# Side-chain swaps in a nanobody designed against a Limnobacter C40 peptidase

The target was a C40 family peptidase from Limnobacter, or possibly one domain of it.

Target sequence: MTYWAIQYLNKPWVSGGVGPDAFDCWGFVRYIKRHHEGVELPVIAVDGNDPRAVLKAFRQHPELQRYEVLEKNPQPGDVVLMKHSKHPTHCGVWIDADGGGVLHCAQGSGVVFQTLHSLKATGWAGVLFYRLKPEFQKA

Starting nanobody (VHH), 116 residues: EVKLVESGGGLVQPGGSLRLSCAASGSTSGLIIMGWYRQTPGKQRDLVADILRSGSPGYGDSVKGRFTISRDNTKNTVYLQMNSLKPEDTAVYYCYGRKRNKFPYWGQGTQVTVSS

A model of the two together, with the target as the first chain:
């Protein structure tokens, strides 16, 4: 499972990127969920370079009713929202590589993998895990 | 192992149509998504269209309303109907398929050229 993520590492960040060669933050999450889980996350057409606006729109989206929100005990496939302070400004997908972490695409860095420890060490003060409720999970 | 074979590419005038097909063979159970990406020299691959096994389609912005993707799960074949073709649609079109949490399968690519 986890070594499939290697194919994405170091793919560049590009505003509006939807893959497979380049991504932005939300575009990467949507790509991973669609291509590795068969789950369609909403396209959010707001200011294309403003992840805060995208993630705010996601959190207010009617489809959020299909998700539970957790502060701990992540599982593979969870959408992870990350924040420096009050509001999420970045996102990724939880995978179980090396005991668990977040695969995400960041401006300047491209696609990287970080544990929760590494995220904290690089300034991410908090994370929220969004998990599709079991009744909406289809094979 | 999955093998993807594209057909239907070629030369067409602006405003014309082409229909691409991609047949999957081998161990095809579990292909959760199939579709097409396209690439021009010196540029990154762009999503053209993809479709989940459920039939849920996705389209790149530049092709919405002009291209239609469909999937026949009994034949393990995906189709791309391309209408109102423009010179900027000129590219190598790659069939794509993926099983859950696996490396992708790519076809060999088929050239589509739109020129007057």
């Amino acid at each position: 499972m986890t070594y499939w993520a290697i194919q994405y590492l170091n793919k560049p960040w590009v505003s509006g990127g939807v893959g497979p060669d380049a991504f932005d933050c939300w575009g990467f999450v949507r790509y991973i969920k669609r291509h590795h889980e068969g789950v369609e996350l909403p396209v959010i057409a707001v200011d294309g370079n403003d992840p805060r606006a995208v993630l705010k729109a996601f959190r207010q989206h009617p489809e959020l009713q299909r998700y539970e929100v957790l502060e701990k005990n992540p599982q593979p496939g969870d959408v992870v929202l990350m924040k420096h302070s009050k509001h999420p400004t970045h996102c990724g997908v939880w995978i179980d590589a090396d005991g668990g972490g977040v695969l995400h695409c960041a401006q300047g860095s491209g696609v990287v993998f970080q544990t929760l420890h590494s995220l904290k060490a690089t300034g991410w003060a908090g994370v929220l895990f969004y998990r599709l409720k079991p009744e909406f999970q289809k094979a | 192992e999955v093998k993807l074979v594209e057909s239907g590419g070629g030369l067409v005038q602006p405003g014309g149509s082409l229909r691409l097909s991609c047949a999957a063979s081998g161990s095809t159970s579990g292909l959760i998504i199939m579709g097409w990406y396209r690439q021009t020299p010196g540029k990154q691959r762009d999503l053209v269209a993809d479709i989940l096994r459920s039939g849920s389609p996705g389209y790149g912005d530049s092709v919405k309303g002009r291209f239609t993707i469909s999937r026949d799960n009994t034949k393990n074949t995906v189709y791309l109907q391309m209408n109102s073709l423009k010179p900027e649609d000129t590219a190598v079109y790659y069939c794509y398929g993926r099983k859950r949490n696996k490396f992708p399968y790519w076809g060999q690519g088929t050239q589509v050229t739109v020129s007057s």

The site was a largely helical surface formed by target Tyr3, Trp4 and Gln7 and the stretch from Arg34 to Gly38. Numbering is sequential along each chain and follows no antibody scheme. All structures were predicted, and every effect came from comparing computed interface scores rather than from measurement. Each step modified the baseline, the best design up to that point.

## 1. L52E

L52E ranked far worse than the starting design. Leu52, in the binder's CDR2, had packed against target Arg34 and Gly38, whereas the glutamate variant could not be placed with confidence. A charged group may be a poor substitute for this nonpolar contact, even beside an arginine.

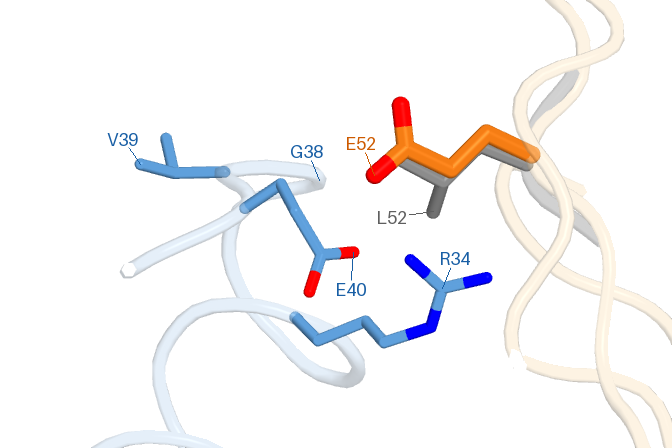
L52E is overlaid on the baseline pose near target Arg34, Gly38 and Glu40, with the old side chain gray, the new one orange and target residues blue. Throughout, dashed lines are the polar contacts of just the one model drawn; only those that persist from model to model count as bonds in the text.

## 2. F103N

With F103N, predicted binding was essentially unchanged. Phe103, in CDR3, had rested on target Tyr3 and Trp4, while asparagine only grazed Thr2 and Trp4. The aromatic contact therefore seemed dispensable, but the baseline kept phenylalanine.

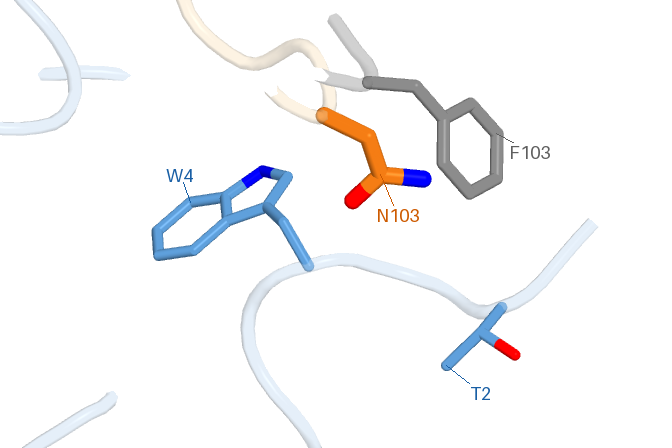
F103N is shown beside target Thr2 and Trp4, with the old binder overlaid on the new pose.

## 3. I32A, Y96R, N101D and P104M

Together, I32A, Y96R, N101D and P104M scored far below the baseline. Binder Ile32 (CDR1) had packed on target His36 and Glu37, and Asn101 (CDR3) on Trp4. Tyr96 and Pro104, also in CDR3, had only brushed His35 and Gln7, respectively. No reliable pose emerged, and the effects of reduced packing and added charge could not be separated.

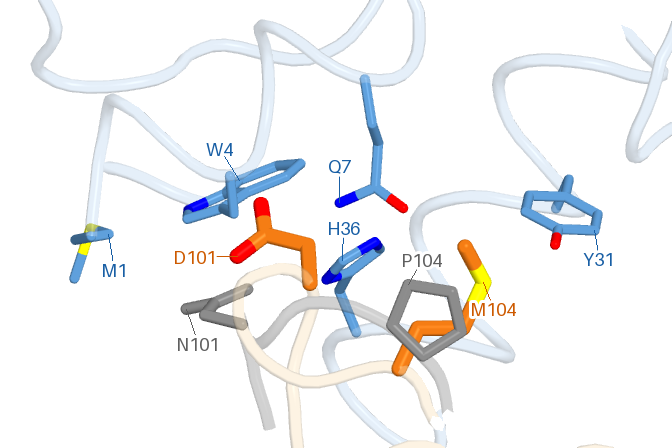
N101D and P104M are overlaid on the baseline pose near target Trp4, Gln7 and His36.

## 4. L52F, R100T, K102H and F103Y

The calculation strongly disfavored the set L52F, R100T, K102H and F103Y. It altered the binder's contacts with target Arg34 and Gly38 (Leu52), Glu37 (Arg100), and Tyr3 and Trp4 (Phe103). Lys102 had lain at the fringe of Trp4, Gln7 and His36. The variant's placement was uncertain, and this step alone implicated no single swap.

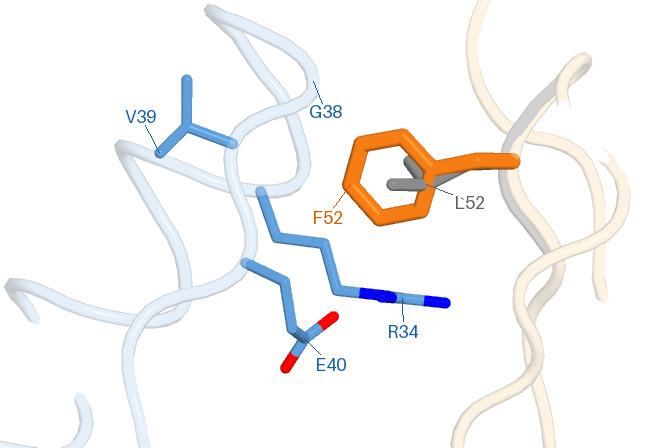
L52F is overlaid on the baseline pose near target Arg34, Gly38, Val39 and Glu40.

## 5. D50E, L52I, S56A and R100N

A variant carrying D50E, L52I, S56A and R100N was far inferior by the score. In CDR2, Asp50 had formed a salt bridge with target Arg34 and a hydrogen bond to His35, while Leu52 and the Ser56 backbone also engaged Arg34. Arg100 had lain against Glu37. No dependable complex was predicted, perhaps because even conservative changes in length and branching disturbed the fit around Arg34.

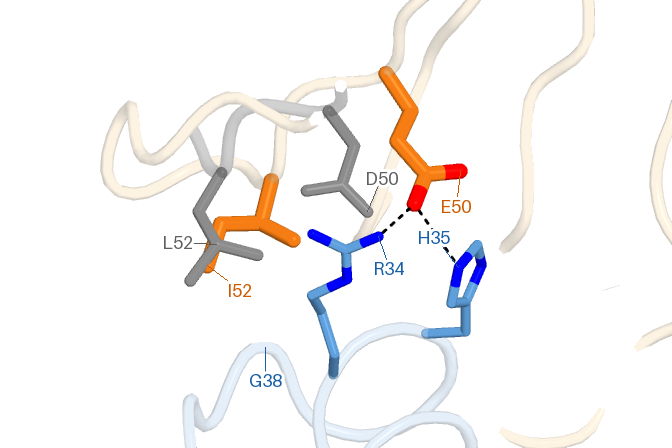
D50E and L52I are shown with target Arg34, His35 and Gly38.

## 6. D50Y, G58A, N101G and K102R

Predicted binding was greatly reduced by D50Y, G58A, N101G and K102R in combination. Tyrosine lacked the charge with which binder Asp50 had paired with target Arg34, and glycine lacked the side chain that Asn101 had laid on Trp4. Gly58 (CDR2) and Lys102 had made only marginal contacts. Either loss might have contributed, but the pose was too uncertain to tell.

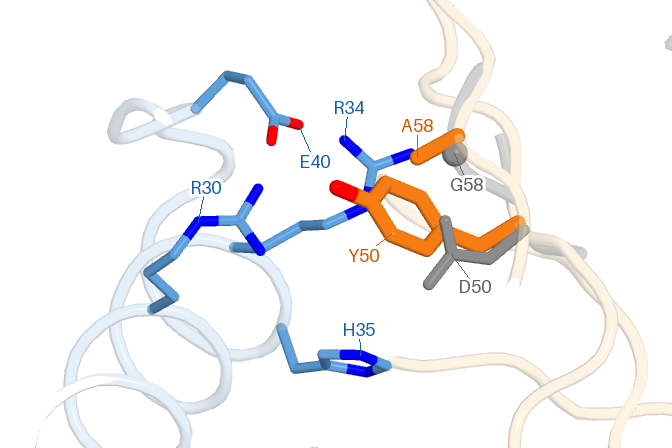
D50Y and G58A are overlaid on the baseline pose near target Arg30, Arg34 and His35.

## 7. S56D

S56D scored about level with the baseline and was not kept. Binder Asp56, like serine, hydrogen-bonded to target Arg34 through its backbone, which may explain why the side chain mattered little. Elsewhere, binder Phe103 lost its packing on Tyr3.

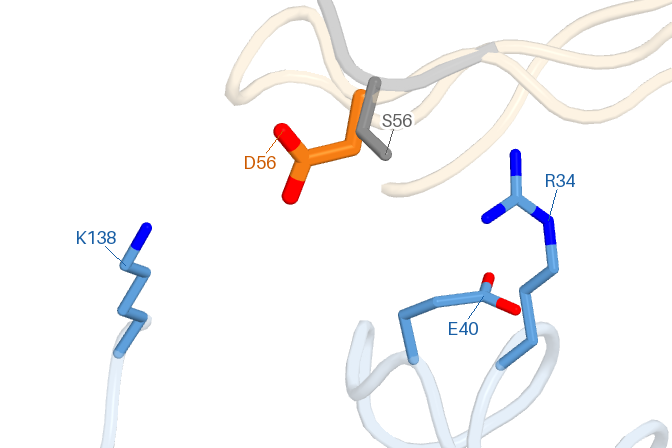
S56D is shown with target Arg34, Glu40 and Lys138.

## 8. L52F

On its own, L52F ranked far worse. The binder's leucine contact with target Arg34 and Gly38 gave way to a complex that could not be modelled reliably. Since both a charged and an aromatic replacement fared poorly, the site probably suited leucine's shape as well as its nonpolar character. This swap could have sufficed for the decline in step 4.

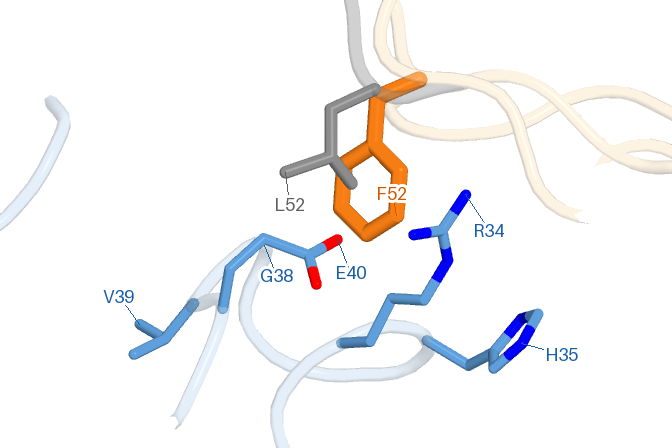
L52F is shown with target Arg34, His35, Gly38 and Glu40.

## 9. I32L

I32L was favored by the calculation and entered the baseline. In CDR1, isoleucine had packed on target His36 and Glu37, whereas leucine packed on Glu37 alone. The contacts did not explain the gain, although moving the branch away from the backbone may have eased the fit.

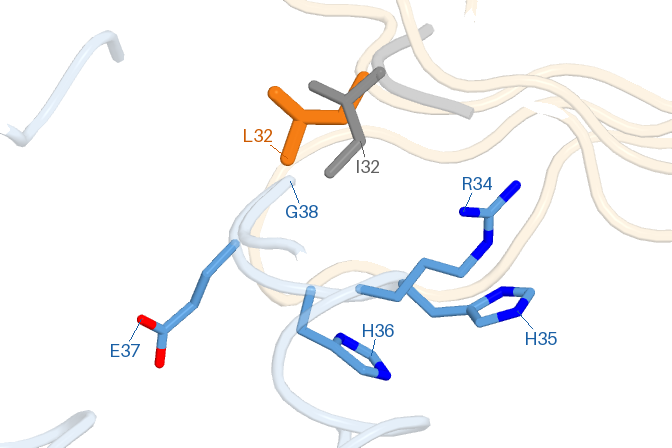
I32L is shown beside the target stretch from Arg34 to Gly38.

## 10. K102S

K102S improved predicted binding and was carried forward. Binder Lys102 had only skimmed target Trp4, Gln7 and His36, but Ser102 made a backbone hydrogen bond to Gln7. The smaller side chain plausibly allowed the CDR3 main chain to settle closer.

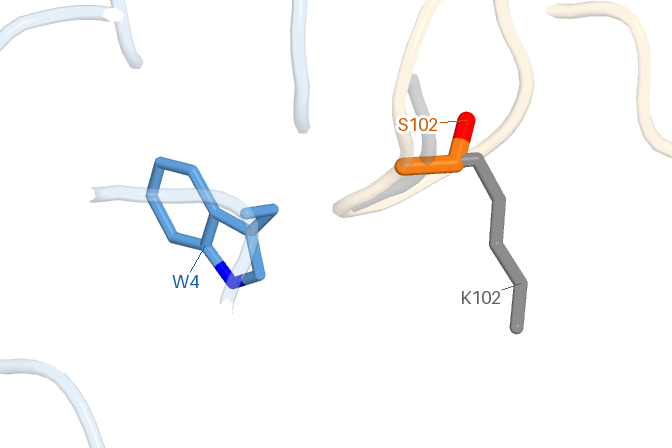
K102S is shown beside target Trp4.

## 11. I33Y

The I33Y variant scored far below the updated baseline. Ile33, in CDR1, had been seated against target Arg34 and His35, and with tyrosine no convincing pose was found. The large phenolic ring may have crowded a space suited to a compact aliphatic group.

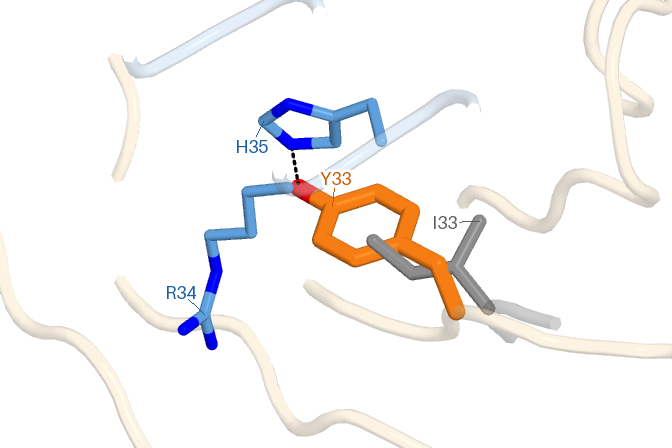
I33Y is shown with target Arg34 and His35.

## 12. R98Y

R98Y was strongly disfavored. Arg98, in CDR3, had hydrogen-bonded to target Gln7 while packing on His35 and His36, linking the two parts of the site. The tyrosine variant had no trustworthy placement, possibly because a rigid ring could not reproduce arginine's flexible reach and hydrogen bonding.

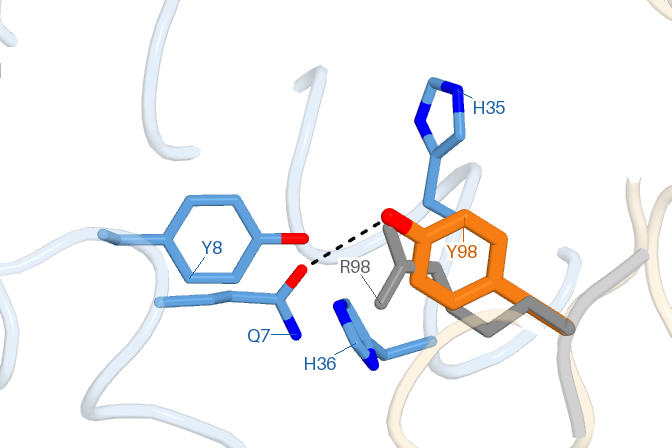
R98Y is shown with target Gln7, Tyr8, His35 and His36.

## 13. S102H

S102H proved inferior by the score. Binder His102 lost the backbone hydrogen bond to target Gln7 and, like the original lysine, only glanced off Trp4, Gln7 and His36. Binder Arg100 gained packing on Glu37, which evidently did not compensate. The result supported a preference for a small residue at position 102.

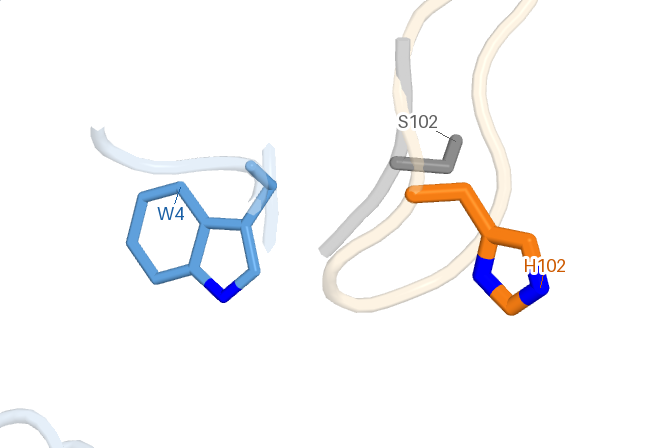
S102H is shown beside target Trp4.

## 14. R100L

Predicted binding fell sharply with R100L. Arg100, in CDR3, had been only loosely in touch with target His36 and Glu37, while leucine packed on Glu37, so the contacts did not account for the loss. A positive charge near the glutamate may have helped even without a salt bridge. The threonine and asparagine of steps 4 and 5 had also removed that charge, though alongside other swaps.

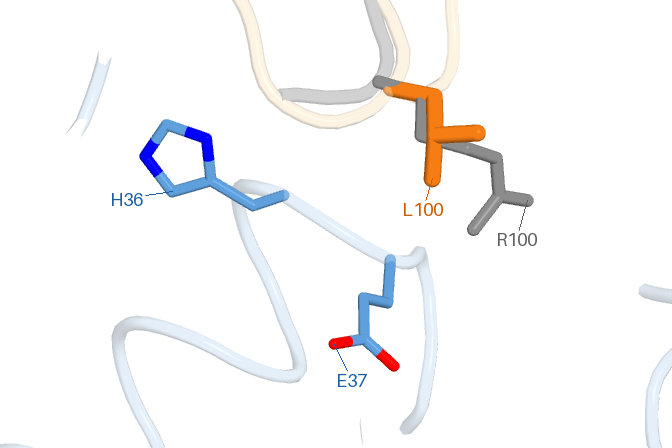
R100L is shown with target His36 and Glu37.

## 15. G58N, Y96I, N101Y and S102G

The combination of G58N, Y96I, N101Y and S102G ranked better and became the baseline. Binder Tyr101 retained asparagine's packing on target Trp4 and its backbone hydrogen bonds with His36, and added packing on His36 and Glu37 and a hydrogen bond to Glu37. Gly102 preserved the backbone bond to Gln7. Asn58, like glycine, only grazed Arg34, and Ile96 gave up tyrosine's faint contact with His35. The broader footprint of Tyr101 was a plausible source of the gain, but no swap was tested alone.

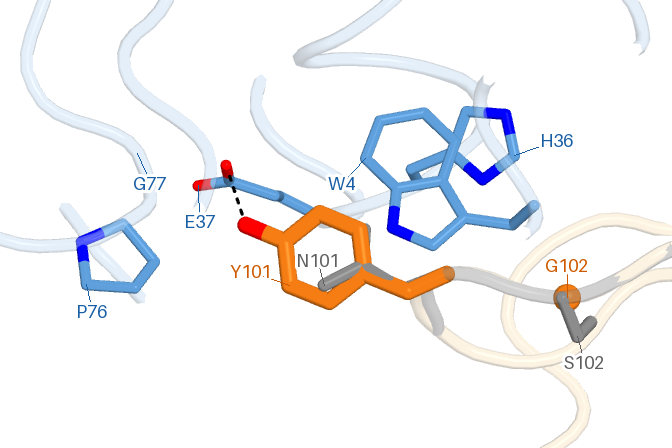
N101Y and S102G are shown with target Trp4, His36, Glu37, Pro76 and Gly77.

## Final design and preferences of the site

The best design overall came from step 15 and differed from the start by I32L, G58N, Y96I, N101Y and K102G. It ranked far better than the starting nanobody, with moderate confidence in its predicted interface.

Final sequence: EVKLVESGGGLVQPGGSLRLSCAASGSTSGLLIMGWYRQTPGKQRDLVADILRSGSPNYGDSVKGRFTISRDNTKNTVYLQMNSLKPEDTAVYYCIGRKRYGFPYWGQGTQVTVSS

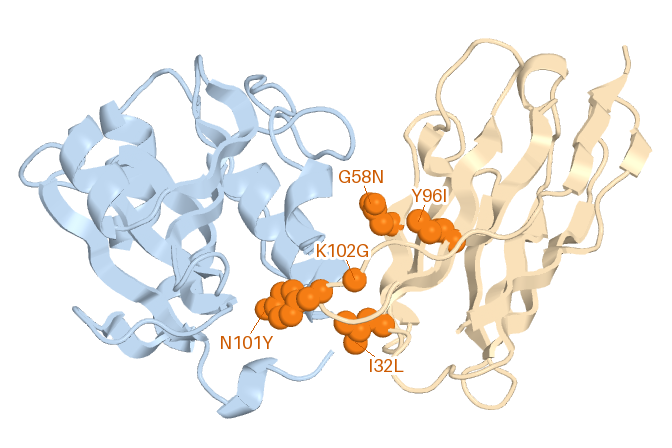
The final complex is shown with the target pale blue, the binder pale orange and the side chains that differ from the start as orange spheres.

Around target Arg34 to Gly38, the predictions favored aliphatic packing from binder Leu32, Ile33 and Leu52. Asp50 supplied a salt bridge to Arg34, although it was never varied alone. In CDR3, they favored Arg98 spanning Gln7, His35 and His36, Arg100 near Glu37, and a small residue at position 102 whose backbone could reach Gln7. Tyr101, covering Trp4, His36 and Glu37, was favored as part of a group.

Positions 56 and 103 each tolerated the one swap tested there alone. The changes to avoid, by these predictions, were glutamate or phenylalanine at 52, tyrosine at 33 or 98, leucine at 100, and a bulky side chain at 102.